# Designing a minibinder against glycine cleavage system protein H

The target is protein H of the glycine cleavage system, from Eubacteriales, and the binder is an 88-residue minibinder.

Target sequence: MENNTLYSKNHIWVKTDGDLVYMGISNFAQERMKSVMFLNLEDSGSVIHQGDKFGDIESIKTVADLISPVEGIIDEVNEALIDDPDLINDGAEQCWLVKIKNASLSADLMNAETYAECKENL

Starting binder: SEGLLREAAEIAVIGMKEFEYEPPSGPNFVVGAVVYALELLLRKSEDEELRERAGRLIAAVKRAYMAMSDEEKAAMRKRMMELVEEFQ

Co-folded model of the target and the binder:
């Protein structure tokens, strides 16, 4: 059985695995911005609140802020993706950007079915 | 440096024209568009010297841009936009 991925109105996917929460951009967001070229992320140890910018992505088309739907502390940043953002283009939902500890999730997170129904209007 | 930005823009425009890539214009311009145009040259140009120049420019631009603050990145985007428009 696949994990039940949740999605934010800002196109961030969220997966819980034990005590850690993983976040990345949705496939829809990646497809809409085209090829990702640069990724910037806040450092490990940073405290984030719901609605905070935790990084940004620059593609061949646009720059997009990464807005967190979770509160917590960045436990780890995916350095491999910073070094090679092209990996995101091959499967954004297989590419976690940050792991969050002590996480509290937004009540507004959507399941995959709900997200699929409204993603184009967000 | 200004010299790097000028060369990157000049060579990127060659790629844009040869492979019919239209980058975002005006306030939507991104440095990623310049890198992409250089990558088109690296992957598709029949000119070996141009491919090598594109490869070196990609590395140099990425290194410079990734080391910059948000304000410096915004300035580089604006300057690159101006240079791309100059060479088109």
């Amino acid at each position: 059985m696949e994990n039940n991925t949740l999605y934010s109105k800002n196109h961030i996917w969220v997966k819980t695995d034990g005590d850690l929460v993983y976040m990345g951009i949705s496939n829809f967001a990646q497809e809409r911005m085209k090829s990702v070229m640069f990724l910037n992320l806040e450092d490990s140890g940073s405290v984030i609140h719901q609605g905070d910018k935790f990084g940004d992505i620059e593609s061949i088309k646009t720059v997009a802020d990464l807005i967190s739907p979770v509160e917590g502390i960045i436990d780890e940043v995916n350095e491999a993706l910073i070094d090679d953002p092209d990996l995101i283009n091959d499967g954004a939902e297989q590419c976690w950007l940050v792991k969050i500890k002590n996480a509290s999730l937004s009540a507004d997170l959507m399941n995959a079915e709900t997200y699929a129904e409204c993603k184009e209007n967000l | 440096s200004e010299g790097l930005l000028r060369e990157a823009a000049e060579i990127a425009v060659i790629g844009m024209k040869e492979f019919e890539y239209e980058p975002p214009s005006g306030p939507n311009f991104v440095v990623g568009a310049v890198v992409y145009a250089l990558e088109l040259l690296l992957r598709k140009s029949e000119d070996e010297e141009l491919r090598e120049r594109a490869g070196r420019l990609i590395a140099a631009v990425k290194r410079a841009y990734m080391a910059m603050s948000d304000e410096e990145k915004a300035a580089m985007r604006k300057r690159m936009m101006e240079l791309v428009e100059e060479f088109q």

The target site lies mostly on strands, which carry hydrophobic M37 and F38, polar N40 and acidic D56 and E58. Loops add K53, I60 and K61.

Every structure and binding outcome here comes from computation rather than experiment. Each trial edits the parent sequence, meaning the best design so far, and is compared with it.

## Trial 1: V30A

Which is predicted to bind more tightly, the V30A variant or the parent sequence? The parent sequence. Binder loop residue V30 rests against target E58, I60, K61 and T62, whereas the alanine variant has no reliable docked position. Alanine probably leaves too little side chain to fill this spot.

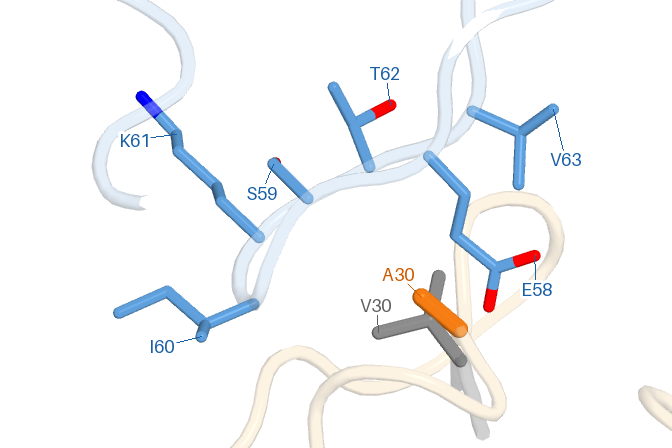
V30A near target residues E58 to V63, with the old side chain in gray, the new in orange and the target's residues in blue. The close-ups each come from a single predicted structure, whose polar contacts are dashed; the text follows the consensus of the predictions, so the two can differ.

## Trial 2: R77N

Might R77N be expected to bind more poorly? Yes, far more poorly. R77, on binder helix 4, forms a salt bridge with target E58, and with asparagine the model cannot settle on a complex. A short, neutral side chain presumably lacks both the reach and the charge to pair with E58.

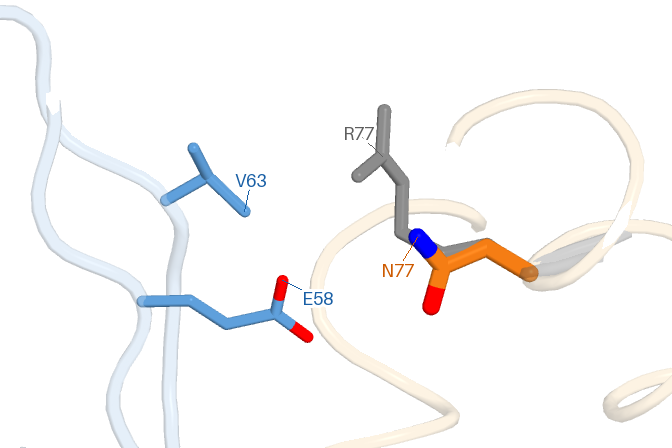
R77N, overlaid on the parent's pose, near target E58 and V63.

## Trial 3: E39F

If built, would the E39F variant outbind the parent sequence? Probably not; it is predicted to fall far short. E39, on binder helix 2, only grazes target M37, yet phenylalanine leaves the binder's placement uncertain. So faint a contact does not explain the loss.

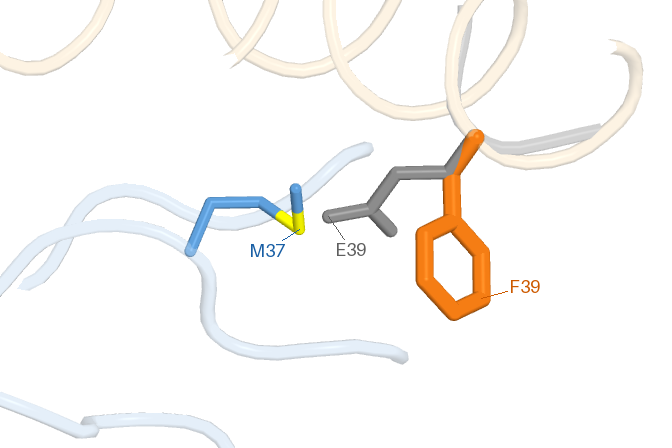
E39F, overlaid on the parent's pose, beside target M37.

## Trial 4: E39Y

Does the binder bind better with E39Y? No, it is predicted to bind far worse. Tyrosine adds a hydroxyl to the ring, but again no dependable complex emerges. Both aromatics may be too bulky beside target M37, or the binder may need the glutamate's charge.

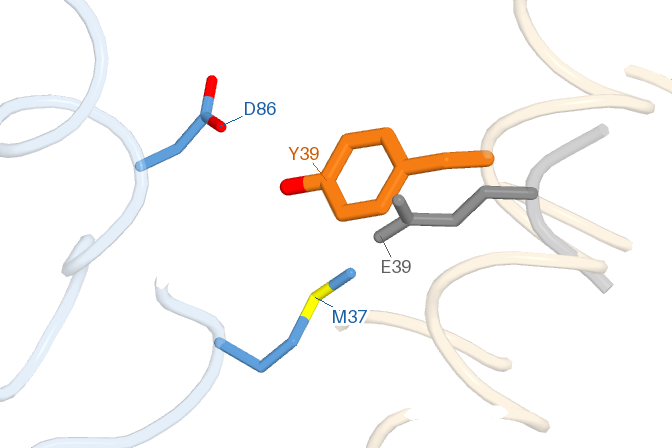
E39Y near target M37 and D86.

## Trial 5: V31W, M66I and R77Y

Would V31W, M66I and R77Y together compromise the binder's hold? Yes, severely, according to the prediction. In the parent, V31 (helix 2) and M66 (helix 3) lean on target F38, while V31's backbone and R77's charge engage target E58. The variant has no trustworthy pose. Losing the salt bridge would fit trial 2, but the edits cannot be separated.

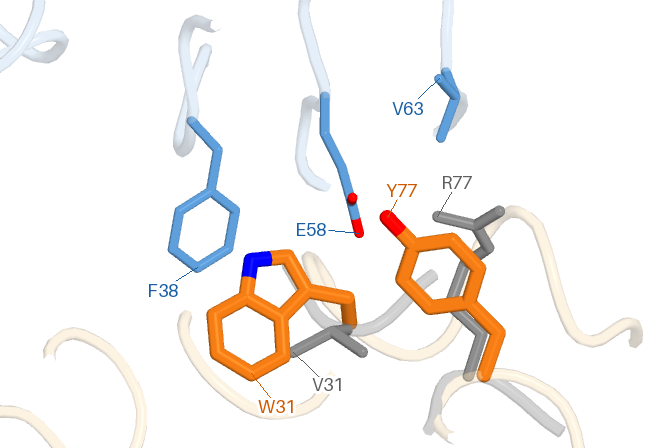
R77Y and V31W, overlaid on the parent's pose, with target F38, E58 and V63.

## Trial 6: V30W

In the model, does V30W tighten or loosen the complex? It loosens it greatly. Valine's fit against the target's E58 to T62 stretch gives way to an uncertain docking. With alanine also faring poorly, this position seems to need a side chain of about valine's size.

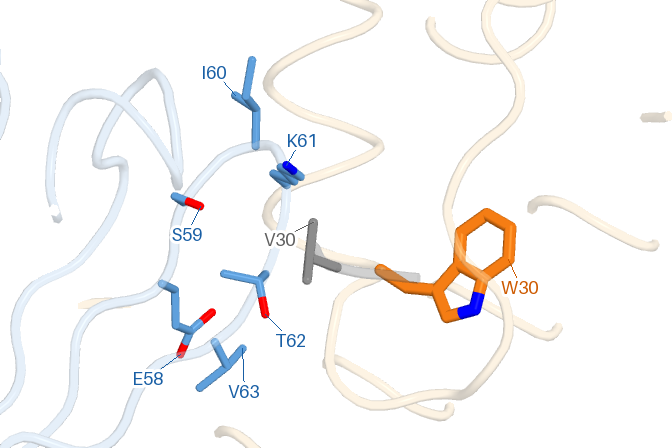
V30W beside target residues E58 to V63.

## Trial 7: V35P

Which should bind more tightly, the V35P variant or the parent sequence? The parent, by a wide predicted margin. Binder V35 sits against target M37 and F38, and the proline variant cannot be placed with confidence. Proline lacks a backbone NH and may distort helix 2, which presents several contact residues.

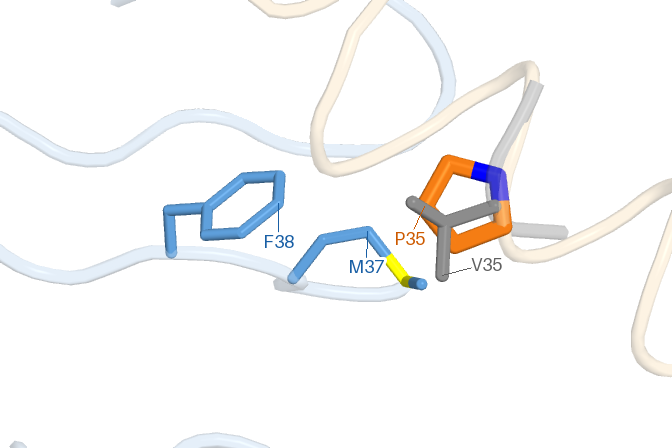
V35P, overlaid on the parent's pose, facing target M37 and F38.

## Trial 8: V35I, Y36L and Y65K

Might V35I, Y36L and Y65K together weaken binding? Yes, much poorer binding is expected. Besides V35's contacts, the parent has Y36 (helix 2) against target I60, and Y65 (helix 3) against target F38 and E58, hydrogen bonding to the latter. No convincing complex remains. Removing the aromatic rings may cost packing, though no single edit can be blamed.

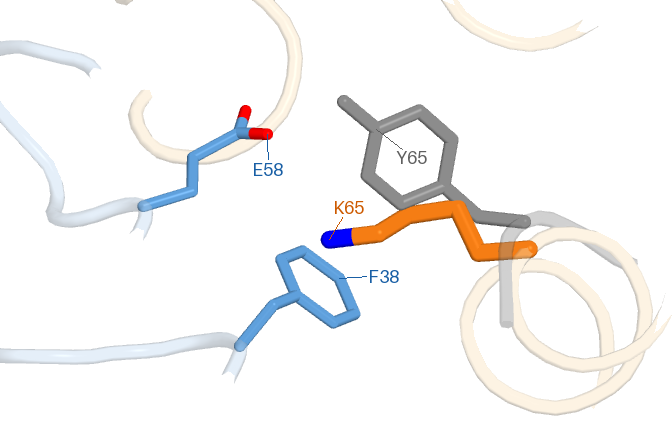
Y65K, overlaid on the parent's pose, near target F38 and E58.

## Trial 9: K73R

If built, would the K73R variant beat the parent sequence? Most likely, yes; its predicted binding is better. K73, on binder helix 4, only brushes target N40. Arginine lies against N40, hydrogen bonds to it and forms a salt bridge with target D56. Its broad guanidinium group plausibly serves both partners at once. K73R joins the parent sequence.

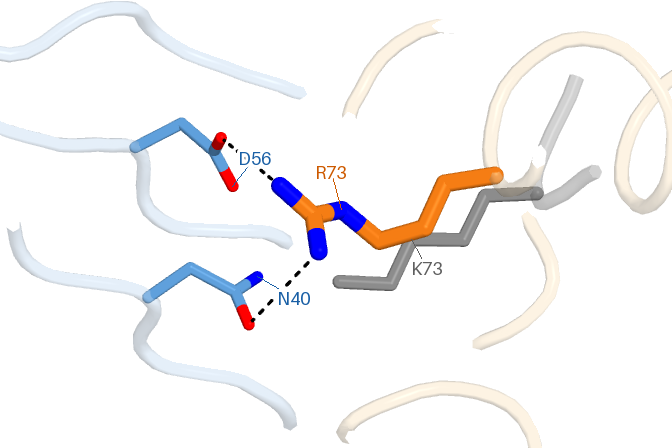
K73R with target N40 and D56.

## Trial 10: D70E

Does the binder bind better with D70E? Yes, in the prediction. At this helix 4 position, both acids form a salt bridge with target K53 and sit near the like charge of target D56. Glutamate also approaches target D65, so the contacts do not explain the gain, although extra length might ease the pairing with K53. D70E is carried forward.

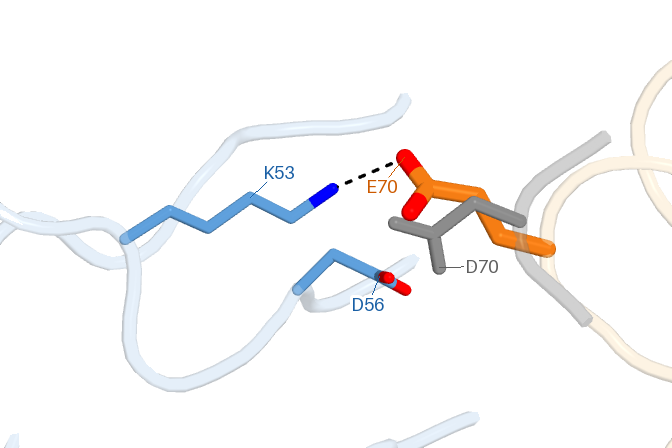
D70E near target K53 and D56.

## Trial 11: E20G

Would E20G compromise the binder's hold? Yes, the predicted hold is far weaker. Binder loop residue E20 has no lasting contact with the target, yet the glycine variant lacks a well-defined pose. Contacts offer no explanation; glycine may make the loop too flexible.

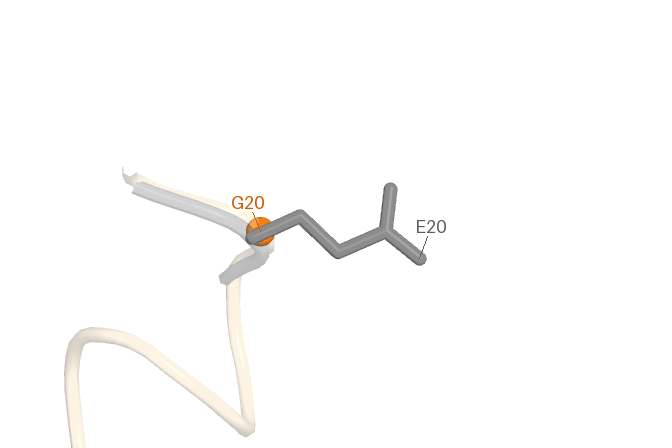
E20G, overlaid on the parent's pose, with no target residue close enough to draw.

## Trial 12: V30T

In the model, does V30T tighten or loosen the complex? It tightens it. Threonine keeps valine's packing against target E58 and T62, gives up that against I60 and K61, and hydrogen bonds to the backbone of target S59. It probably suits the spot by preserving valine's size and branching while adding a hydroxyl. V30T enters the parent sequence.

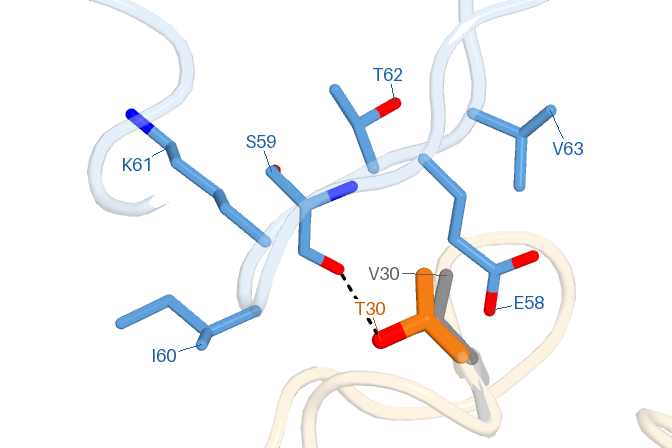
V30T alongside target residues E58 to V63.

## Trial 13: R6E, G32A and M66K

Which is predicted to bind more tightly, the variant with R6E, G32A and M66K or the parent sequence? The variant. On binder helix 2, A32 keeps glycine's backbone hydrogen bond to target E58 and now nestles among M37, F38, E58, S59 and I60. K66 lies against target F38 as methionine did, and position 6, on helix 1, still makes no steady contact.

Binder K62 gains contact with target M37, while V31 and V35 lose theirs with F38. This trial alone cannot assign the credit. All three edits are kept.

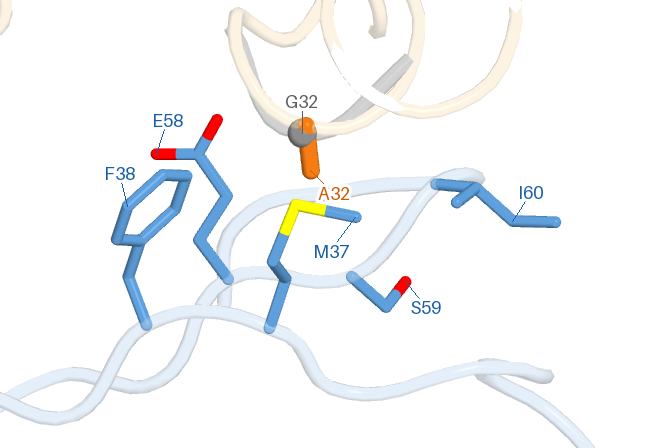
G32A among target M37, F38, E58, S59 and I60.

## Trial 14: A32G

Might A32G be expected to bind more poorly? Yes, poorer binding is predicted. Glycine retains the backbone bond to target E58 but loses alanine's packing. Binder V31 and V35 return to target F38, and K62 leaves M37. This reversal isolates A32 as a contributor, probably because its methyl group fills a small hollow. Alanine stays.

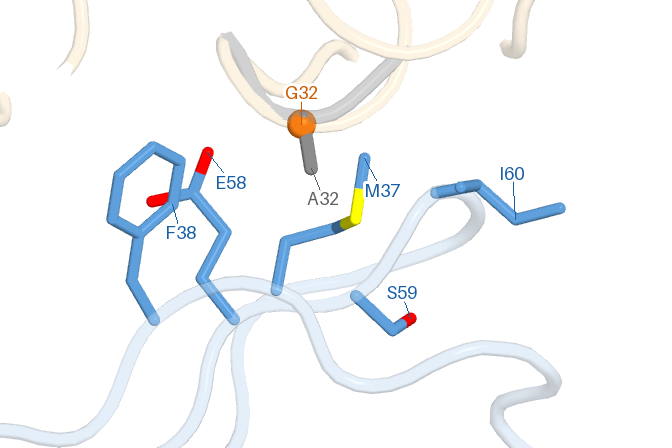
A32G among target M37, F38, E58, S59 and I60.

## Trial 15: N28T

If built, would the N28T variant beat the parent sequence? Probably not; they are predicted to be about even. Either side chain in this binder loop only skims target K61 and T62, which may be why the swap matters little. Binder V31 regains contact with target F38 without evident benefit. N28 stays.

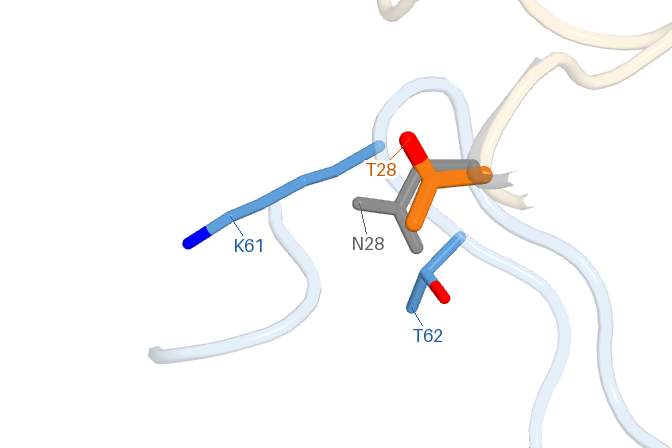
N28T near target K61 and T62.

## Trial 16: A33V

Does the binder bind better with A33V? No, the prediction is worse. On binder helix 2, alanine hardly reaches target I60, whereas valine presses against it. However, binder P24 loses contact with target K61, and binder K62 with target M37. The added bulk may nudge the binder out of place, so A33 remains.

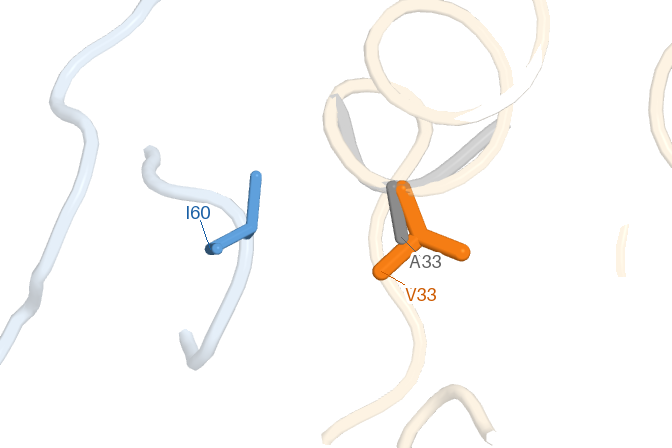
A33V beside target I60.

## Trial 17: Y21F, N28K and E70F

Would Y21F, N28K and E70F together compromise the binder's hold? Yes, a weaker hold is predicted. In the binder loop, F21 loses tyrosine's faint contact with target I60, while K28 stays marginal. F70 trades the salt bridge with target K53 for packing against N40, E42, K53 and G55.

Binder R73 also loses its bonds to target N40 and D56, and K62 leaves M37. A ring may disrupt this polar patch, but no edit is tested alone, and none is kept.

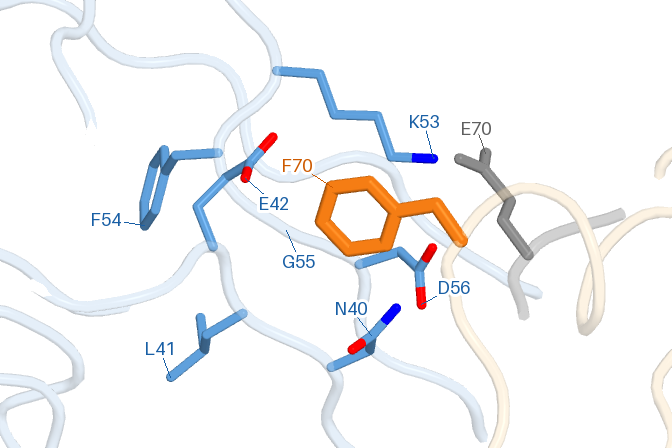
E70F near target N40 to E42 and K53 to D56.

## The best design

The design from trial 13 is the overall best, carrying R6E, V30T, G32A, M66K, D70E and K73R. It is predicted to bind far better than the starting binder, with a confidently modelled interface.

Final binder: SEGLLEEAAEIAVIGMKEFEYEPPSGPNFTVAAVVYALELLLRKSEDEELRERAGRLIAAVKRAYKAMSEEERAAMRKRMMELVEEFQ

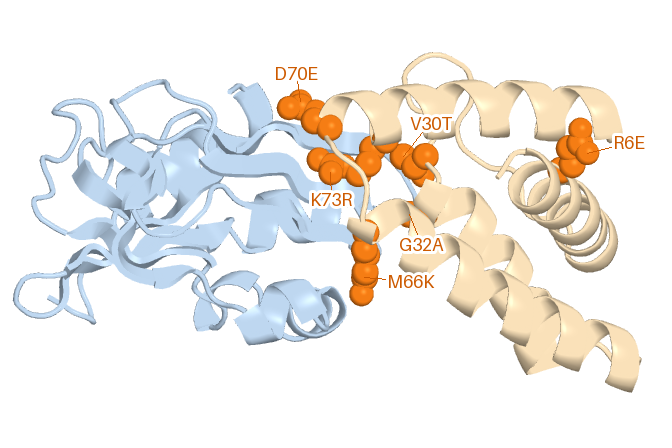
The whole final complex, with the target pale blue, the binder pale orange and the side chains changed from the start as orange spheres.

## What this target wants from a binder

The predictions favor a binder organized around target E58, which receives backbone hydrogen bonds from binder V31 and A32, a hydrogen bond from Y65 and a salt bridge from R77. Close by, they favor small, well-fitted side chains: threonine at 30 to bond with the target backbone, and alanine at 32 and 33.

Binder V35, K62, Y65 and K66 cover the hydrophobic M37 and F38 patch, while P24 and Y36 meet target I60. On helix 4, the predictions favor arginine at 73 for target N40 and D56, and glutamate at 70 for target K53.

They disfavor alanine or tryptophan at 30, glycine at 20 or 32, valine at 33, proline at 35, aromatics at 39 and loss of the arginine at 77.